# Mutating a minibinder against a bacterial protein-tyrosine-phosphatase

The target was a bacterial protein-tyrosine-phosphatase, an enzyme that removes phosphate from phosphotyrosine. The site consisted of a helix face and a neighbouring loop.

Target sequence: MRILMVCTANICRSPTAEAVMRHRLGRAGLQGRIELDSAGTRAGSTPMPADPRSIAHAARRGYDLAPLRSRPVTRLDFDRFDLIVPMDRSHVTQLAALVPAVPPAQVRLLMSFARISGLSEEVPDPYYGGAAGFEHVLDLVELACDGLLEYLYSPQGSR

Starting binder, 65 residues: MSFEERRYDKILRILRRWLADDLGIAARAHGRGRRASHGTRENIRSYRAQIRKGGRQLAELIRAQ

Here is the predicted structure of the unmutated complex.
Amino acid sequence: MRILMVCTANICRSPTAEAVMRHRLGRAGLQGRIELDSAGTRAGSTPMPADPRSIAHAARRGYDLAPLRSRPVTRLDFDRFDLIVPMDRSHVTQLAALVPAVPPAQVRLLMSFARISGLSEEVPDPYYGGAAGFEHVLDLVELACDGLLEYLYSPQGSR
Amino acid sequence: MSFEERRYDKILRILRRWLADDLGIAARAHGRGRRASHGTRENIRSYRAQIRKGGRQLAELIRAQ
Repeated sequence: MRILMVCTANICRSPTAEAVMRHRLGRAGLQGRIELDSAGTRAGSTPMPADPRSIAHAARRGYDLAPLRSRPVTRLDFDRFDLIVPMDRSHVTQLAALVPAVPPAQVRLLMSFARISGLSEEVPDPYYGGAAGFEHVLDLVELACDGLLEYLYSPQGSR
Repeated sequence: MSFEERRYDKILRILRRWLADDLGIAARAHGRGRRASHGTRENIRSYRAQIRKGGRQLAELIRAQ
């Protein structure tokens, strides 16, 4: 199975989600069966490192964002990835504009895997805020990635 | 505790921590004779609303068990 984490610029939220999920898969012995990547709906073509604040906050929790580089989402990603995981509803809208006929099960909000319907359904953009925003991203991403890991263990995925 | 109960319990703990942080920011602003920012006030309102909703949902899950 191939999973793509998606946010706007691919420097804060989606690299954090990729690194946290890679850490969870490694501990579960699934790293050889599950391919991870991340991309941005409005990322430029020049690869950029993750935001230094995202790197620092994630590193304190043991997640390594330093090797990650940004890239744009392309239409080819819908052919390559079984699951595309946006951080918020603006990303869902931008993905639908890129490929309008995508199966509903292919594009799923990261927080939907936390299974806390009606609460914290999105991962907010930390870019323009203070340090608390980067910690909030990690809090939500960890919760959701634990739920995504459970989804991957379940027969036929989530019901 | 069920999987769903644990998820709601975890998010409620997170929201309460975030609320406490922003209440602390607001208290410090008031101690300096200033009003908390619009963003801080909106966060407090939002977190309180979510804590109330999640608390009701958790209570219903417990009663259903």

The target helix mixed acidic D139, D146 and E150 with H136 and nonpolar L140 and L143. The loop offered hydrophobic I116 and L119, plus backbone groups for hydrogen bonding. The binder's first helix spanned both features, while its second met the loop. Every structure and outcome here came from computational prediction, not measurement.

## Candidate 1: Y to A at position 8

The binder's Y8, in its first helix, rested against target I116 and L119 and hydrogen-bonded to the S117 backbone. With alanine, predicted affinity decreased sharply from the start. A8 made no stable contact, probably because a methyl group could not reach the loop.

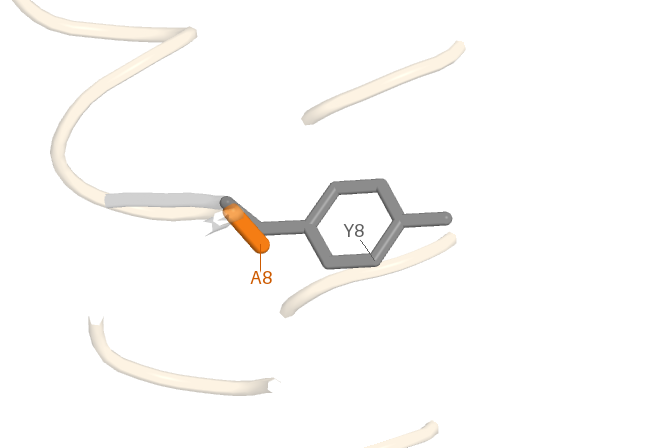
Y to A at position 8, with the old binder overlaid on the new pose: old side chain gray, new orange, and no target residue (blue elsewhere) near enough to draw. Each close-up shows one of several predicted models, with close polar atoms joined by dashes; some don't hold up in repeat predictions, and the text doesn't count them.

## Candidate 2: Q to W at position 57

From the binder's second helix, Q57 hydrogen-bonded to the backbone of target S117. The candidate ranked far lower than the running best. Its placement was uncertain, so losing that bond and crowding the loop were only plausible explanations.

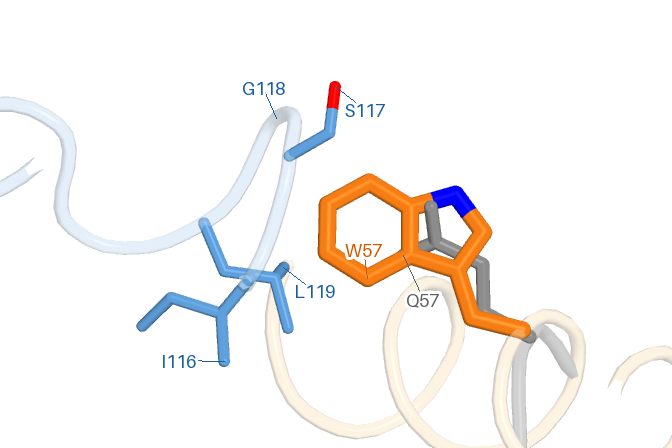
Q to W at position 57, overlaid on the earlier pose beside target I116 through L119.

## Candidate 3: L to H at position 15, R to Y at position 17, W to T at position 18

Binder L15 grazed target S120, and binder R17 formed a salt bridge with target D139. Binder W18 lay against target H136 and L140 and hydrogen-bonded to D139. This combination was predicted to bind worse.

In a different pose, H15 met target L119, Y17 met target A132, G133 and H136, and T18 only brushed H136. Losing both links to D139 may have hurt, although no mutation was isolated.

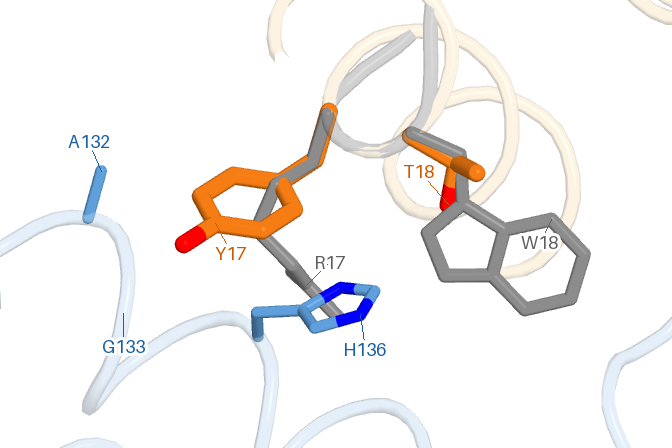
R to Y at position 17 and W to T at position 18 near target A132, G133 and H136, with the old binder overlaid on the new pose.

## Candidate 4: F to T at position 3

Near the binder's N-terminus, F3 leaned on target E150. Threonine came out ahead, and this candidate became the running best. T3 hardly touched E150, suggesting that a small polar group suited this charged edge better than an aromatic ring.

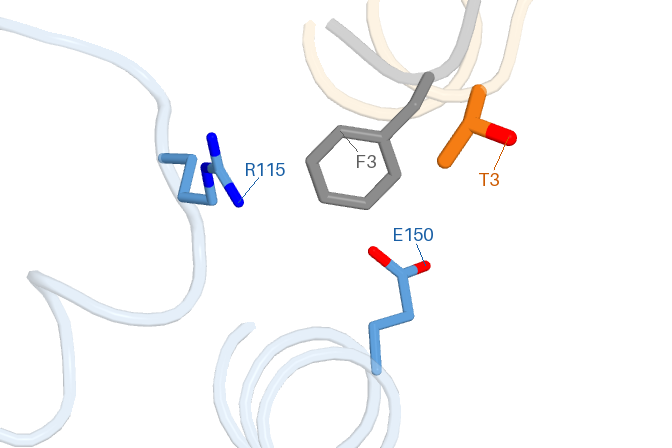
F to T at position 3, beside target R115 and E150.

## Candidate 5: D to R at position 9

The binder's D9, in the first helix, had no lasting target contact. Reversing its charge left predicted affinity essentially unchanged, and the mutation was not kept. R9 also lacked a partner, which probably explained the indifference.

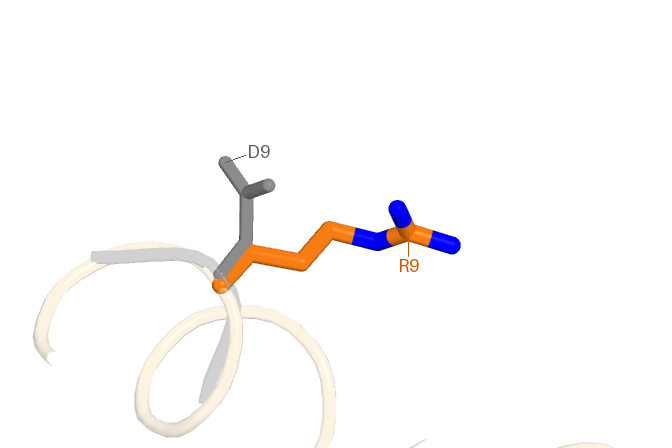
D to R at position 9, with no target residue close enough to show.

## Candidate 6: R to Q at position 7

Binder R7 formed a salt bridge with target E150, hydrogen-bonded to the target's A114 backbone and lay against its R115 despite their like charges. Glutamine made a much poorer predicted binder. No reliable pose emerged, but a shorter, neutral side chain may have been unable to maintain this network.

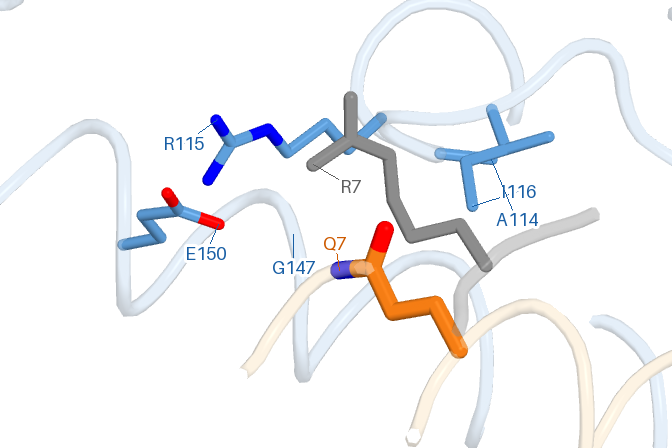
R to Q at position 7, near target A114, R115 and E150.

## Candidate 7: K to A at position 53

In the binder's second helix, K53 pressed against target L119. The alanine candidate came out far behind. A53 only skimmed target G118 and L119, while binder Y8, Q50 and Q57 also lost loop contacts. Lysine's long hydrocarbon stem may have helped seat the loop.

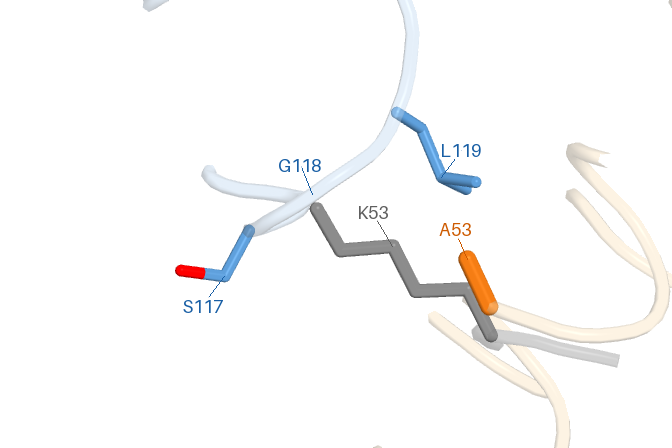
K to A at position 53, beside target S117, G118 and L119.

## Candidate 8: I to V at position 14

Binder I14, in the first helix, sat against target D139. Predicted affinity decreased steeply with valine. The pose was too uncertain to explain why removing a single carbon cost so much.

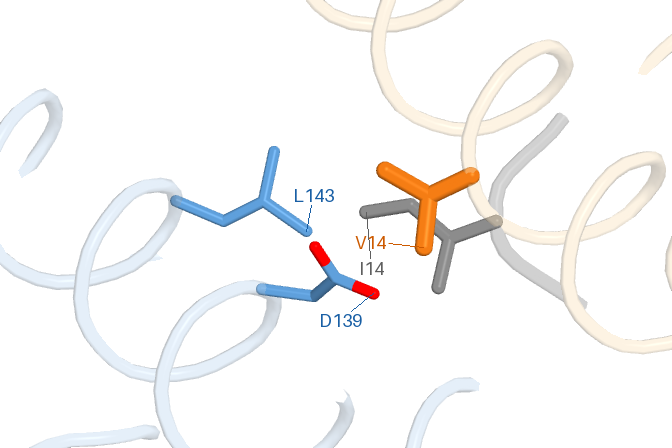
I to V at position 14, with target D139 and L143.

## Candidate 9: R to N at position 17

Binder R17 paired its positive charge with target D139. With asparagine, the design was predicted to bind far worse. N17 held no steady contact, presumably lacking both the reach and the charge to engage the aspartate.

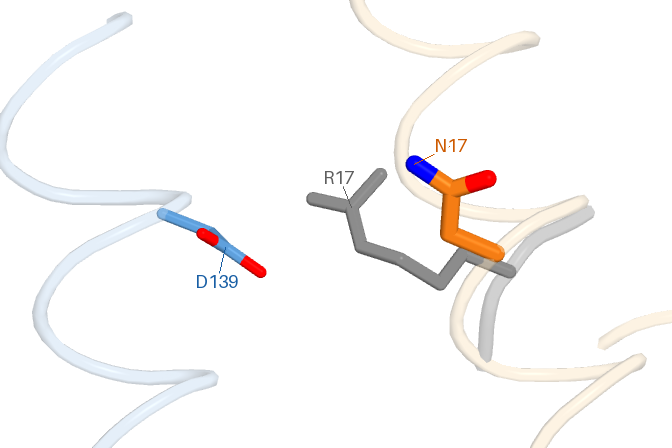
R to N at position 17, near target D139.

## Candidate 10: Q to V at position 50

The binder's Q50, in the second helix, touched target L119 and hydrogen-bonded to the backbone and side chain of S120. Valine ranked much lower.

The pose shifted, placing V50 against target G118. Binder R7 lost its salt bridge to target E150, and binder Y8 let go of target I116 and S117. Valine's side chain cannot hydrogen-bond, which may have allowed the binder to slip.

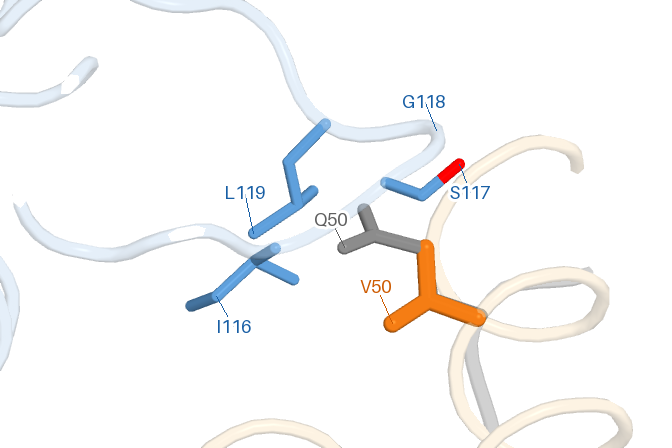
Q to V at position 50 beside target I116 through L119, with the old binder overlaid on the new pose.

## Candidate 11: R to K at position 17

This mutation kept the positive charge through which binder R17 engaged target D139. The result was a far poorer predicted binder. K17 retained the salt bridge but sat near the target's positive R61. Repulsion was possible, though the contacts did not settle the cause; arginine's longer reach and flat guanidinium group may have mattered beyond charge.

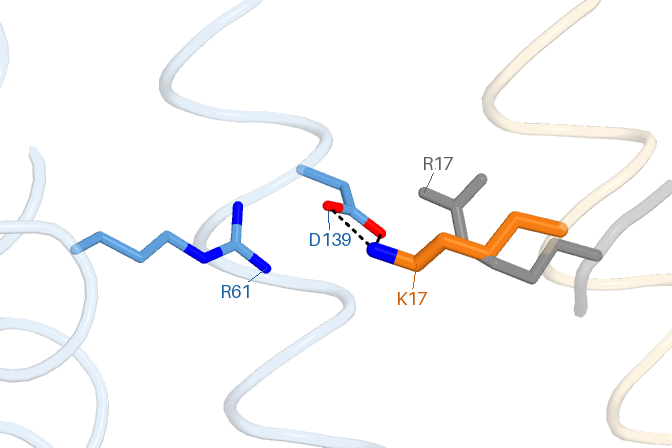
R to K at position 17, with target R61 and D139.

## Candidate 12: T to N at position 3, Q to E at position 50, K to L at position 53

Binder T3 grazed target E150, binder Q50 bonded to target S120, and both Q50 and K53 leaned on target L119. Together, the mutations greatly decreased predicted affinity.

N3 still grazed E150, but E50 now met target G118 and L53 had no stable partner. Weaker loop contacts were a likely cause, though individual effects could not be separated.

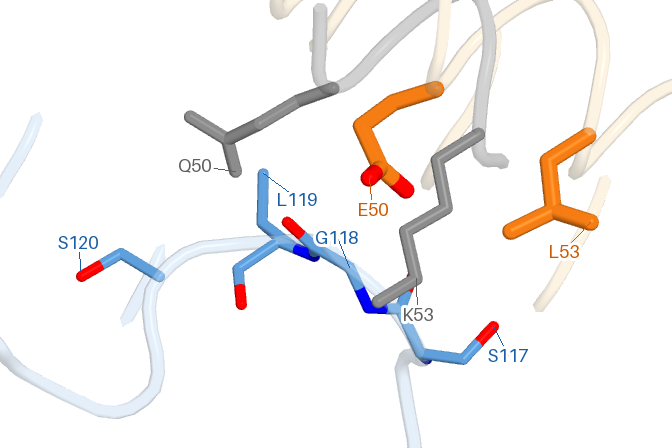
Q to E at position 50 and K to L at position 53, beside target S117 through S120.

## Candidate 13: Y to E at position 8, K to R at position 10, Q to D at position 50

Binder Y8 and Q50 held the target loop, while binder K10 touched target L143 and formed a salt bridge with D146. The candidate fell far behind the running best. It could not be placed confidently; two new carboxylates may have been ill suited to the partly hydrophobic loop.

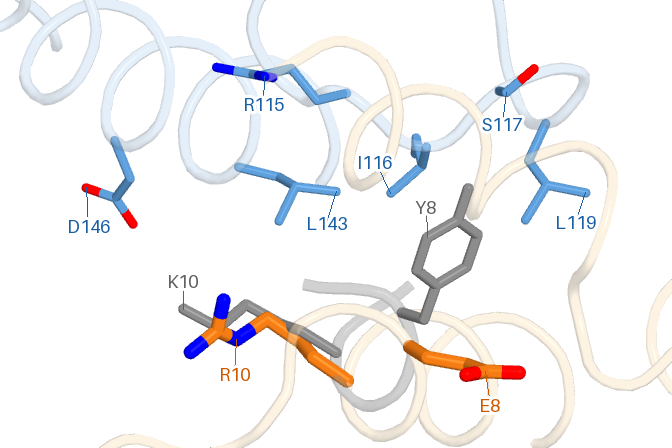
K to R at position 10 and Y to E at position 8, overlaid on the earlier pose near target I116, L119, L143 and D146.

## Candidate 14: Y to M at position 8, Y to Q at position 47, Q to Y at position 50

Binder Y8 and Q50 hydrogen-bonded to target S117 and S120 respectively, and binder Y47 brushed target H136. This set ranked far lower. Its pose was unreliable, leaving the loss of those bonds as a tentative explanation.

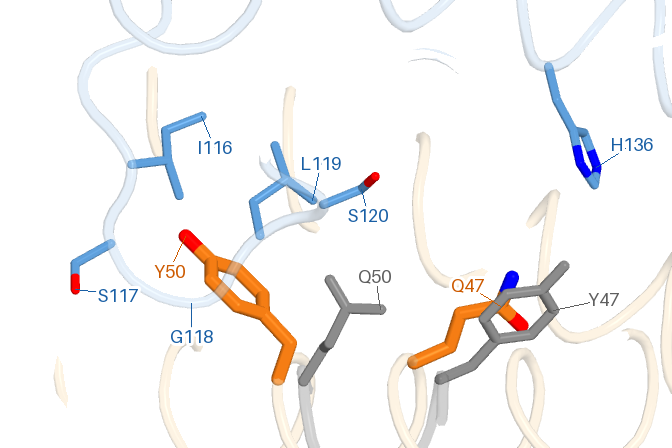
Q to Y at position 50 and Y to Q at position 47, with target I116 through S120 and H136.

## Candidate 15: W to R at position 18

Binder W18 covered target H136 and L140 and hydrogen-bonded to D139. Predicted affinity increased with arginine, which joined T3 in the running best.

R18 lay against target A132 and H136. Binder I11 gained contact with target S120, and binder I14 with target L143, although binder R7 lost its bonds to target A114 and E150. A flexible cation may have suited the acidic helix, but these mixed changes gave no clear explanation.

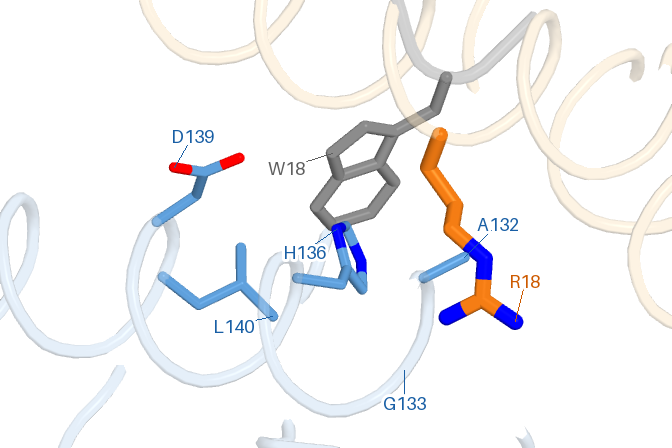
W to R at position 18, near target A132, H136, D139 and L140.

## Candidate 16: R to Q at position 7, R to W at position 18, G to F at position 54

Binder R7 now touched target R115 and bonded to its backbone, while binder R18 met target A132 and H136. G54, in the binder's second helix, scarcely reached target L119. The combination was predicted to bind much worse.

In a shifted pose, Q7 touched target R115 and I116, W18 regained its earlier partners, and F54 covered target I116, G118 and L119. Given candidate 6, removing R7 was the likeliest liability.

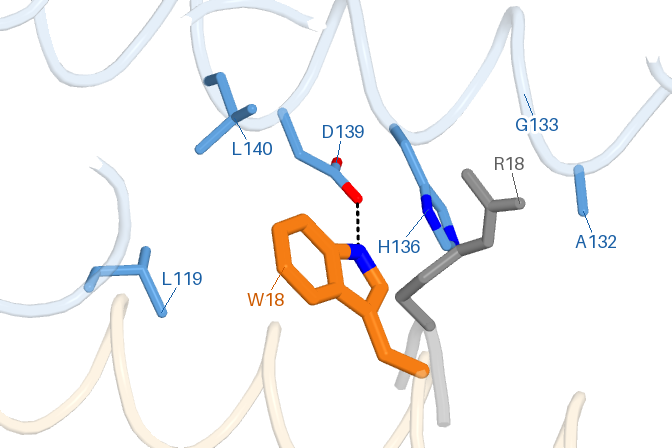
R to W at position 18, with target H136, D139 and L140 among the residues shown.

## Candidate 17: I to L at position 11, R to W at position 18, G to F at position 54

Binder I11, in the first helix, contacted target I116, S120 and L143. Binder R18 met target A132 and H136, and binder G54 grazed target L119. This candidate ranked higher and became the running best.

The pose shifted, and L11 nestled among target I116, L119 and L143. W18 returned to target D139 and L140, while F54 covered target I116, G118 and L119. Binder R7 recovered its salt bridge to target E150, although binder Y8 lost target S117 and L119.

Broader hydrophobic packing plausibly helped. No single mutation could be credited, however, and W18 with F54 had not sufficed in candidate 16.

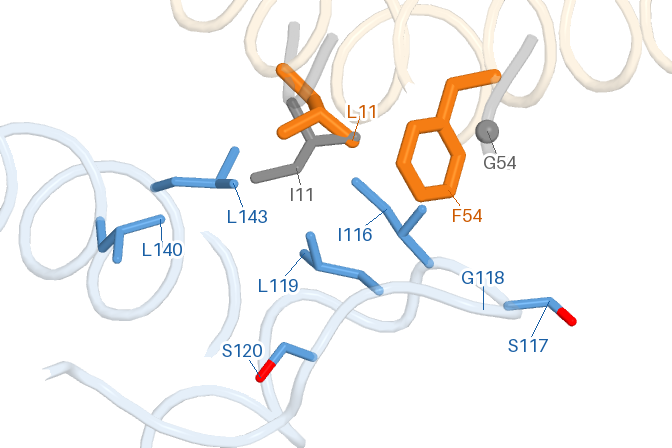
I to L at position 11 and G to F at position 54, beside target I116 through S120, L140 and L143.

## The final design and what the target wanted

Candidate 17 was the overall best, ranking far higher than the start. It carried F to T at position 3, I to L at position 11 and G to F at position 54, with position 18 back to tryptophan.

Final sequence: MSTEERRYDKLLRILRRWLADDLGIAARAHGRGRRASHGTRENIRSYRAQIRKFGRQLAELIRAQ

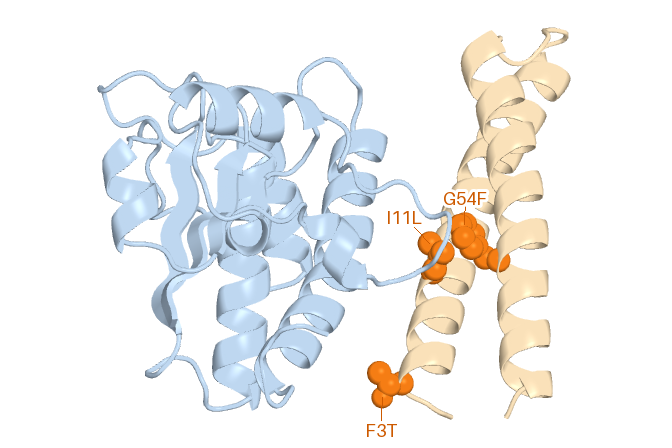
The final complex, with the target pale blue, the binder pale orange and side chains differing from the start as orange spheres.

Along the target's acidic helix, the predictions favored long, positive binder side chains: R7 facing E150, K10 facing D146 and R17 facing D139. They also favored isoleucine at binder position 14 and threonine over phenylalanine at 3. Position 18 depended on context: arginine won as a single mutation, but tryptophan featured in the best combination.

Around target I116 and L119, the predictions favored hydrophobic cover from binder Y8, L11 and F54, with binder K53 and Q57 bonding to the loop backbone. Binder Q50 made no steady contact in the final complex, yet every candidate replacing it ranked far lower.

The changes to avoid, by these predictions, were shortening binder residues 8, 14 or 53, neutralizing 7 or 17, and placing tryptophan at 57. Even the conservative swap of lysine for R17 carried a large predicted cost.